# Substitutions in a minibinder against a calponin-homology domain

The target is a calponin-homology (CH) domain-containing protein from Euteleostomi.

Target sequence: MATQGNKTEGGTDEEFNDIIKWRSDEHDSVQKKTFTKWINAQFSKTGKTPIKDMFSDLKDGKKLLDLLEGLTGSVLTKEKGSTRVHALNNVNKALQVLHQNNVELVNIGGTDIVDGNHKLTLGLIWSIILHWQVSTQACRQLLCTFKLSMYIFT

Starting binder: SEEEEILVKIFILIMKKMAKIMKNAKSEEELIKKMKKFLSFLMKNGLMEVIPLVKESYENGKMSPKYAKLIKKVFKELKKEVFGEDEDEDEDD

This is the structural model for those sequences.
């Protein structure tokens, strides 16, 4: 992950770190809530049922394939069975789609997701968000909103 | 309230960082690169939702007057810093 650099102007980055530390020392809990909301926002757009617990609800790979269908526009067939091998096949298909879309995944395998590994599941979802949500267009929209806010609040 | 104060402080820090990025970026490419890093930081830490929450509270008149005045003061300063419009004042209106 890219850092914000060692020397930023002013104390703004230091103040952010203090606020984050004050809010919670459990960064994974904050990320779980944030990423779950993002996934369910995508599912709302495509008429899919929401997830409740990303660590358990992504294990069989079916919701991952649903997510990637919406993001890529491709049809991604799921295994019809529910064994561990079927879950691995679904998750490995999702990982292959991500690789095909130039999403870099470091040390994340299908078994990690099927087993519900918290850190690696969070890392997987973050890589997806980074690729599809953190885009040049999203940055331009945020800048436009910021510019308009200067006139609204003054 | 304590929650309102924290949300307003986070909002102000977000706006100040964006203003700094806009002021210091020397090209659109550099601006987008720095904004992507900042957007990534906000999303990873669950801070993106602070922006609409605080804006809605301010625009709907639900924000405590103390914090509404603070935000207005901060944006006047940020507008000067980013756009250089500090001398277009309406003489104490």
């Amino acid at each position: 992950m890219a850092t914000q650099g060692n020397k930023t102007e002013g104390g703004t980055d230091e103040e952010f770190n203090d606020i984050i530390k004050w809010r919670s020392d459990e960064h994974d809990s904050v990320q779980k809530k944030t990423f779950t909301k993002w996934i369910n926002a995508q599912f709302s757009k495509t008429g899919k049922t929401p997830i409740k617990d990303m660590f358990s609800d992504l294990k069989d790979g079916k919701k991952l394939l649903d997510l990637l269908e919406g993001l890529t526009g491709s049809v991604l067939t799921k295994e019809k069975g529910s064994t561990r091998v079927h879950a691995l096949n679904n998750v490995n298909k999702a990982l292959q789609v991500l690789h095909q879309n130039n999403v870099e995944l470091v040390n994340i395998g299908g078994t990690d997701i099927v087993d519900g590994n918290h850190k690696l599941t969070l890392g997987l979802i973050w890589s997806i968000i980074l690729h599809w949500q953190v885009s040049t267009q999203a940055c331009r929209q945020l800048l436009c909103t910021f510019k308009l806010s200067m006139y609204i609040f003054t | 309230s304590e929650e309102e104060e924290i949300l307003v402080k986070i909002f102000i820090l977000i706006m100040k960082k964006m203003a700094k990025i806009m002021k210091n970026a020397k090209s659109e490419e550099e601006l987008i690169k720095k904004m992507k890093k900042f957007l990534s930081f906000l999303m990873k830490n669950g801070l993106m939702e602070v922006i609409p929450l605080v804006k809605e509270s301010y625009e709907n008149g639900k924000m405590s007057p103390k914090y509404a005045k603070l935000i207005k003061k901060v944006f006047k300063e940020l507008k000067k810093e980013v756009f250089g419009e500090d001398e277009d004042e309406d003489e104490d209106d």

Every structure, gain, loss and unchanged result described here is computed rather than measured.

## Round 1: Asn24Phe/Glu28Ala

Q: Binder Asn24, in helix 1, grazes target Glu9, while Glu28, in helix 2, forms a salt bridge with target Arg140. What does Asn24Phe/Glu28Ala do?

A: The predicted effect is strongly negative, so the starting binder remains the reference, the best design so far. The variant cannot be placed reliably on the target. Losing the charge pair may contribute, but so may the new phenylalanine.

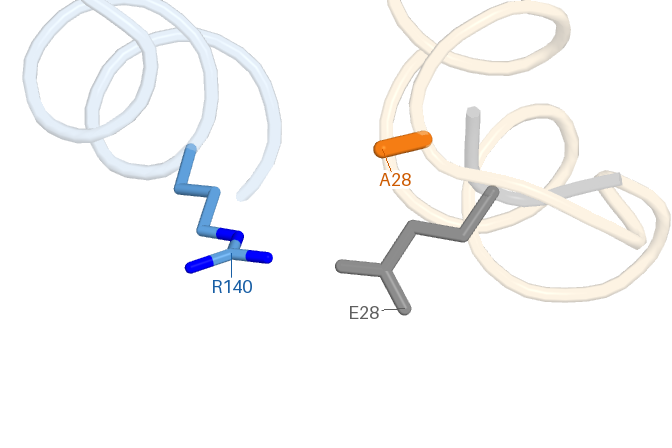
Glu28Ala near target Arg140, overlaid on the earlier pose, with the old side chain gray, the new one orange and the target residue blue. These views use one predicted model apiece and draw its polar contacts as dashes; the text counts only contacts that most of the models share.

## Round 2: Ile14Ser/Ile32Gln/Leu39Lys/Ser40Gln

Q: Binder Ile14, Ile32, Leu39 and Ser40 rest against target Phe16, Thr136, Val134 and Trp126, respectively. How do these polar replacements fare?

A: By the model, this variant is far less likely to bind, and no dependable complex emerges. Exchanging three hydrophobic side chains for polar or charged ones probably removes much of the surface that packs against the target.

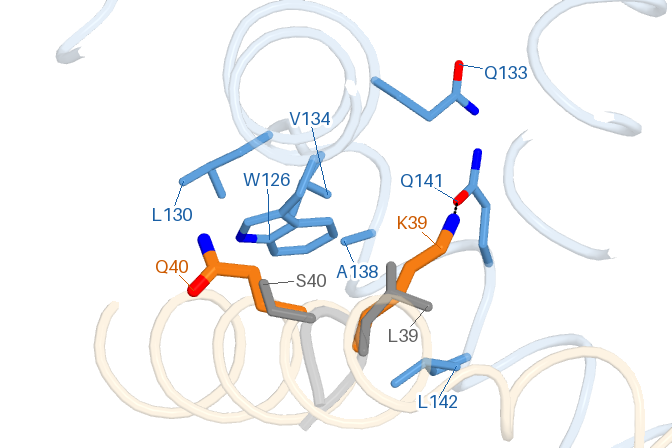
Leu39Lys and Ser40Gln with target residues including Trp126, Val134 and Leu142.

## Round 3: Leu13Asp

Q: In binder helix 1, Leu13 lies against target Thr12, Glu15 and Phe16. What happens with a short, acidic aspartate?

A: The prediction hardly changes, and the reference stays. Asp13 meets target Ile19, while binder Lys17 trades its salt bridge with target Asp13 for contact with target Phe16. Such rearrangements may offset the missing leucine.

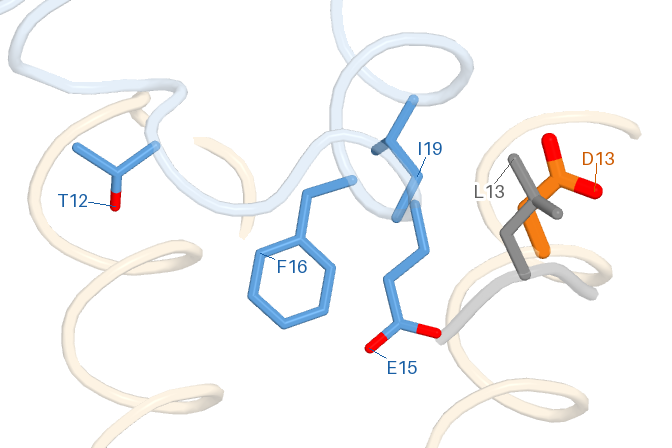
Leu13Asp with target Thr12, Glu15, Phe16 and Ile19.

## Round 4: Ile10Leu/Met48Ile

Q: Binder Ile10 contacts target Ile19, and Met48, in helix 3, just reaches target Leu142. Does reshaping these hydrophobic side chains matter?

A: The predicted effect is neutral, and neither substitution is kept. Both new residues make much the same contacts as the old ones, which suggests some tolerance for shape when the chemistry stays nonpolar.

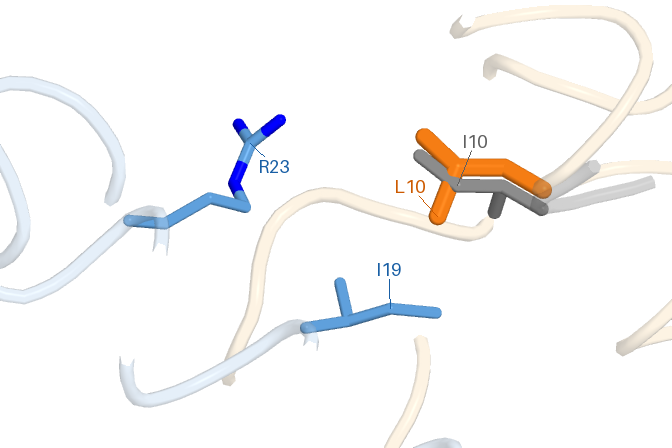
Ile10Leu with target Ile19 and Arg23.

## Round 5: Ile71Ala

Q: Ile71, in binder helix 4, leans on target Phe153. What comes of trimming it to alanine?

A: The modelled interaction gets stronger, making this the new reference. Ala71 still touches target Phe153. Elsewhere, binder Leu39 gains contact with target Leu142 and binder Asn45 hydrogen-bonds to target His27, while binder Lys55 draws away from target Phe153. Removing a beta-branched side chain may help the helix settle against the ring.

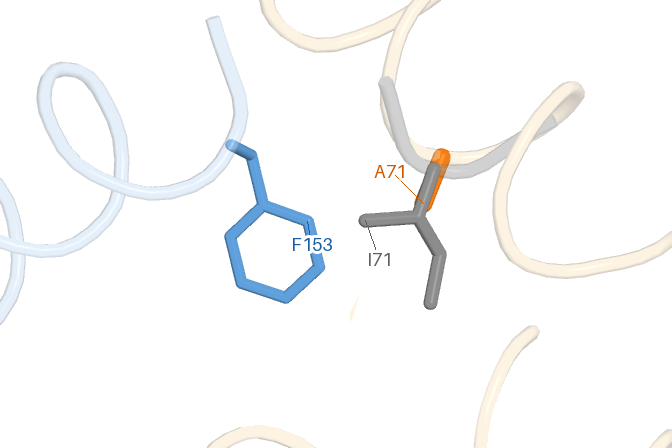
Ile71Ala beside target Phe153.

## Round 6: Ile14Phe/Glu28Thr

Q: Binder Ile14 sits against target Phe16, and binder Glu28 pairs with target Arg140. How do phenylalanine and threonine compare?

A: They are expected to hurt considerably. Phe14 still meets target Phe16, but Thr28 has no lasting partner, and binder Leu47 loses its own contact with Phe16. The missing salt bridge, crowding by the new ring, or both could be responsible.

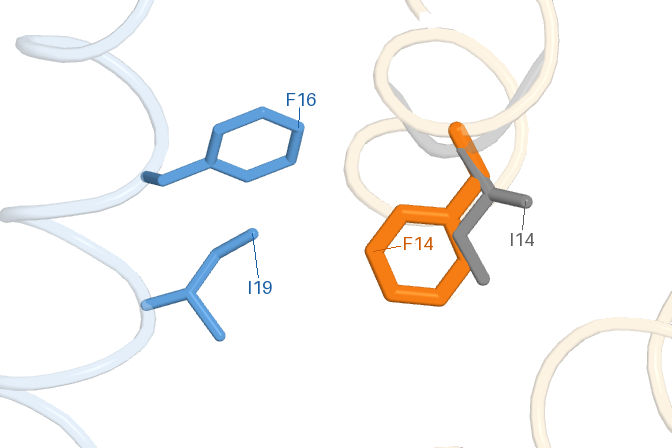
Ile14Phe with target Phe16 and Ile19.

## Round 7: Glu2Met/Ile10Pro/Met22Leu/Lys36Glu

Q: Binder Glu2 has no regular partner, Ile10 touches target Ile19, and Met22 touches target Leu143 and Phe146. Binder Lys36 lies along target Val134, Ser135, Thr136 and Cys139, hydrogen-bonding to Thr136. What follows from replacing all four?

A: The variant is far inferior by the score, with no trustworthy placement on the target. Proline may disrupt helix 1, and glutamate reverses lysine's charge while shortening its reach. Their effects cannot be separated from those of the other substitutions.

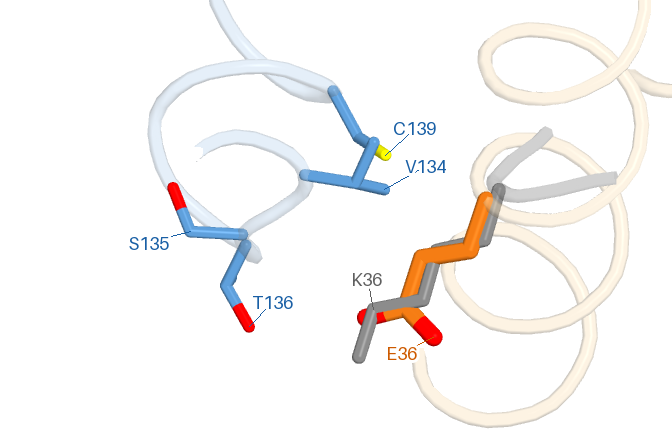
Lys36Glu with target Val134, Ser135, Thr136 and Cys139.

## Round 8: Met18Ile/Ser40Ala/Met43Leu/Leu78Ala

Q: Binder Met18 contacts target Leu142 and Phe146, Ser40 meets target Trp126, Met43 meets target Ile129 and Gln133, and Leu78 meets target Met150. What do these nonpolar replacements bring?

A: The predicted effect is positive, and all four enter the reference. Ile18 keeps its partners, Ala40 and Leu43 both touch target Trp126, and Ala78 only skims the target. Binder Met48, Met63 and Phe75 gain contacts with target Leu142, Phe153 and Phe146, respectively. A closer hydrophobic fit is plausible, though no single substitution can claim the credit.

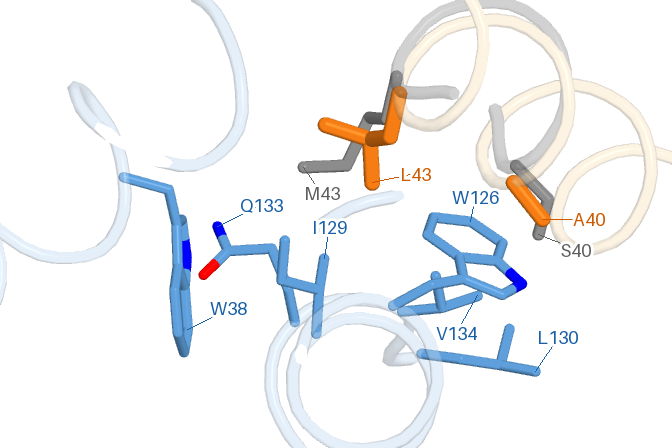
Met43Leu and Ser40Ala with target residues including Trp126, Ile129 and Gln133.

## Round 9: Ala40Trp/Lys72Ile

Q: Binder Ala40 touches target Trp126, and Lys72, in helix 4, touches target Phe153. How do tryptophan and isoleucine fare beside these rings?

A: Binding becomes much less likely by the model, which finds no convincing arrangement. Tryptophan may be too bulky for a space that accepts serine or alanine, although Lys72Ile could also contribute.

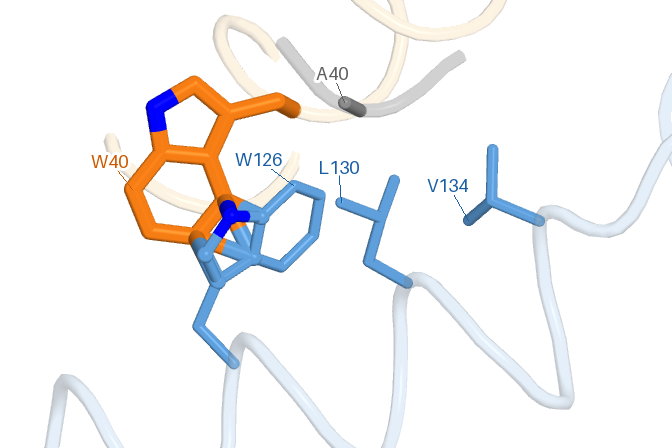
Ala40Trp with target Trp126, Leu130 and Val134.

## Round 10: Asn45Ile/Ile51Leu

Q: Binder Asn45 rests on target Ile20, while Ile51, in helix 3, brushes target Leu142 and Thr145. What is the effect of this pair?

A: The modelled interaction gets much weaker. Ile45 makes a backbone hydrogen bond to target Arg23, and Leu51 remains marginal. Despite some gains elsewhere, binder Ile18, Ala19 and Leu39 lose contact with target Leu142, Phe146 and Val134, respectively, suggesting that the central packing is disturbed.

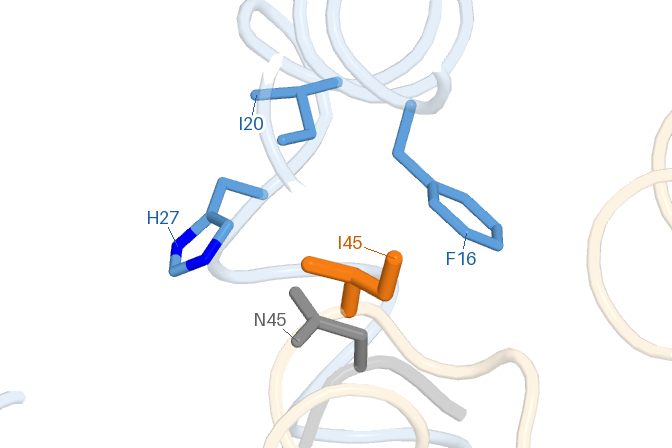
Asn45Ile with target Phe16, Ile20 and His27.

## Round 11: Ile6Met/Tyr58Phe

Q: Ile6, in binder helix 1, contacts target Trp22, and Tyr58, in helix 3, contacts target Ile152 and Phe153. What do methionine and phenylalanine change?

A: This design is superior by the score and becomes the reference. The partners stay the same, so contacts alone do not explain the gain. Flexible methionine may fit the tryptophan better, or dropping the tyrosine hydroxyl may suit a nonpolar patch.

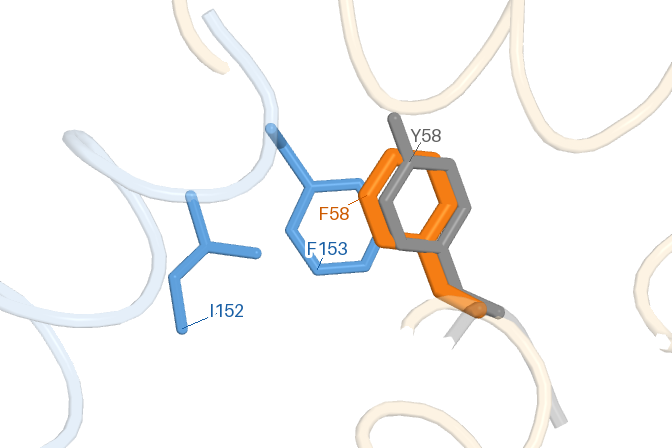
Tyr58Phe with target Ile152 and Phe153.

## Round 12: Lys16Arg/Ile32Met/Met48Leu/Lys55Gln

Q: Binder Lys16 has no stable partner, Ile32 touches target Thr136, Met48 touches target Leu142, and Lys55 grazes target Ser149, Ile152 and Phe153. Where do these four substitutions lead?

A: The modelled interaction is about as strong as before, so none is carried forward. Met32 additionally reaches target Arg140, Gln55 hydrogen-bonds to target Ser149, Leu48 recedes from target Leu142, and Arg16 stays free. Small gains and losses may cancel.

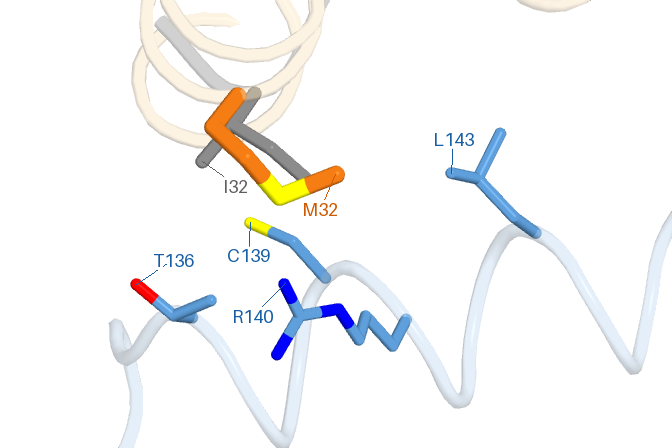
Ile32Met with target Thr136, Cys139, Arg140 and Leu143.

## Round 13: Met6Phe/Lys20Arg/Phe41Leu/Lys44Met

Q: Binder Met6 lies on target Trp22, and Lys20 lacks a steady contact. In binder helix 2, Phe41 covers target Phe16 and Ile20, and Lys44 meets target Gln31 and Trp126. How does the combination perform?

A: A large negative effect is predicted. Phe6 and Arg20 only graze the target, Leu41 retains just target Ile20, and Met44 just target Trp126. Binder Ile14 also loses target Phe16, so thinner packing around that ring is one possible cause.

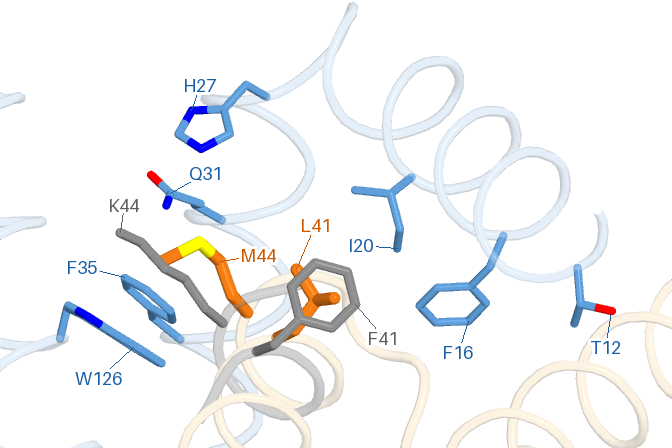
Lys44Met and Phe41Leu with target residues including Phe16, Ile20, Gln31 and Trp126.

## Round 14: Lys17Leu/Lys36Asp

Q: Binder Lys17 forms a salt bridge with target Asp13, and Lys36 runs along target Val134, Ser135, Thr136 and Cys139. What happens when both lysines go?

A: The pair is expected to hurt badly, and no reliable complex is found. The salt bridge disappears at little cost in round 3, which casts more suspicion on the short, acidic Asp36, without proving it responsible.

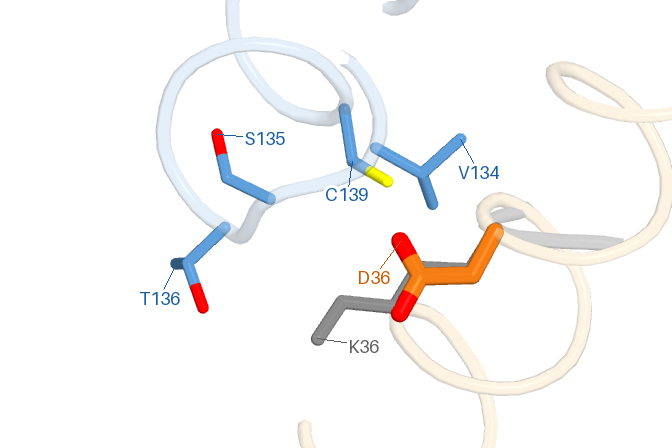
Lys36Asp with target Val134, Ser135, Thr136 and Cys139.

## Round 15: Lys37Pro

Q: Binder Lys37 sits in helix 2 with no persistent target contact. What does proline do here?

A: Little changes by the score, and the reference stands. Pro37 likewise has no lasting partner. Proline usually strains a helix, so this predicted tolerance should not be assumed elsewhere.

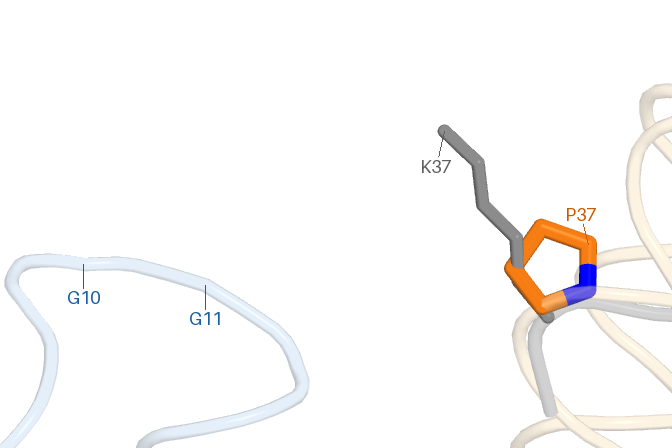
Lys37Pro with target Gly10 and Gly11.

## Round 16: Glu28Tyr/Ala71Met

Q: Binder Glu28 pairs with target Arg140, and Ala71 touches target Phe153. How are larger side chains received?

A: The variant is about equally likely to bind, by the model, and is not adopted. Tyr28 hydrogen-bonds to target Arg140, perhaps standing in for the salt bridge. Met71 still meets target Phe153, suggesting that small size alone does not explain alanine's advantage over isoleucine.

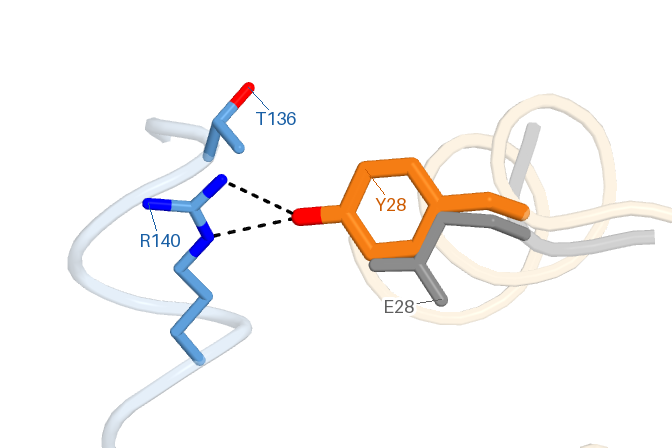
Glu28Tyr with target Thr136 and Arg140.

## Round 17: Leu42Gln

Q: Leu42, in binder helix 2, makes only glancing contact with target Leu142. What results from a polar glutamine?

A: The modelled interaction weakens sharply. Gln42 keeps the faint contact, while binder Met48 and Glu59 lose target Leu142 and Ile152. These shifts hardly explain so large a drop; leucine may instead support the binder's own hydrophobic core.

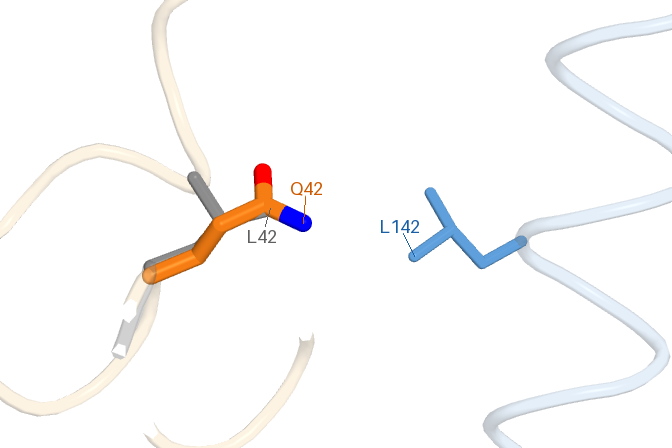
Leu42Gln beside target Leu142.

## Round 18: Gly46Ser/Phe75Tyr

Q: Gly46, in a binder loop, lightly touches target Arg23 and Thr34. Phe75, in helix 4, nestles among target Phe146, Ser149, Met150 and Phe153. What does a hydroxyl-bearing residue at each site do?

A: The result is markedly inferior by the score, and the reference is unchanged. Ser46 hydrogen-bonds to target Thr34 and makes a backbone hydrogen bond to target Arg23. Tyr75 keeps its neighbours, but binder Glu49 loses its salt bridge with target Lys37. The loop may need glycine's flexibility, or burying tyrosine's hydroxyl may be costly.

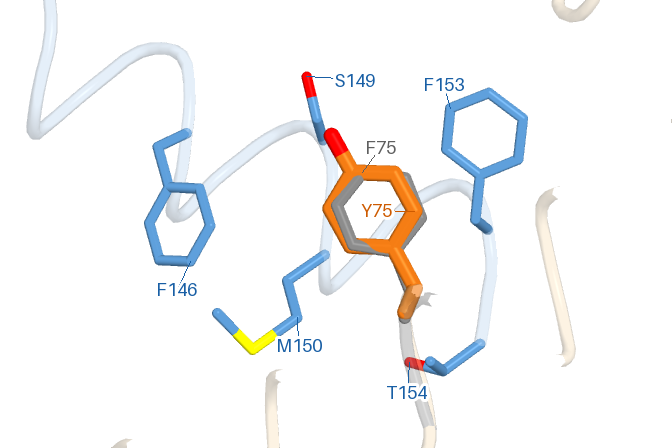
Phe75Tyr with target residues including Phe146, Ser149, Met150 and Phe153.

## The final design: Ile6Met/Met18Ile/Ser40Ala/Met43Leu/Tyr58Phe/Ile71Ala/Leu78Ala

The best design combines rounds 5, 8 and 11. It is far superior to the start by the score, and its interface is predicted with confidence.

Final binder: SEEEEMLVKIFILIMKKIAKIMKNAKSEEELIKKMKKFLAFLLKNGLMEVIPLVKESFENGKMSPKYAKLAKKVFKEAKKEVFGEDEDEDEDD

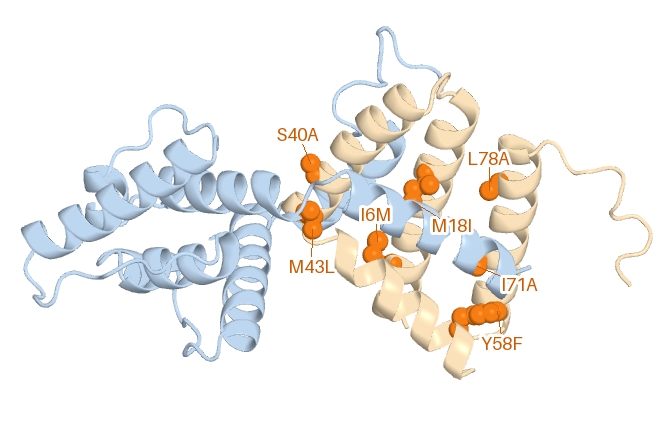
The final complex, with the target pale blue, the binder pale orange and side chains that differ from the start as orange spheres.

## What this target wants from a binder

The predictions favor broad hydrophobic coverage. Binder Met6, Ile10, Ile14, Phe38, Phe41 and Leu47 cover the patch formed by target Phe16, Ile19, Ile20 and Trp22. Binder Ile18, Met22 and Met35 cover target Leu142, Leu143 and Phe146. Around target Phe153, the preferred binder residues are phenylalanines at 58 and 75 and alanine or methionine at 71. Against target Trp126, the favored design pairs a small residue at 40 with leucine at 43.

The predictions also favor keeping binder Lys36, a hydrophobic residue at 42, and a side chain at 28 that can bond to target Arg140. They argue against acids at 36, large residues at 40, polar replacements across the hydrophobic face, and Gly46Ser/Phe75Tyr. Apart from the result at 42, these cautions come from combined substitutions, so the role of each position remains an inference.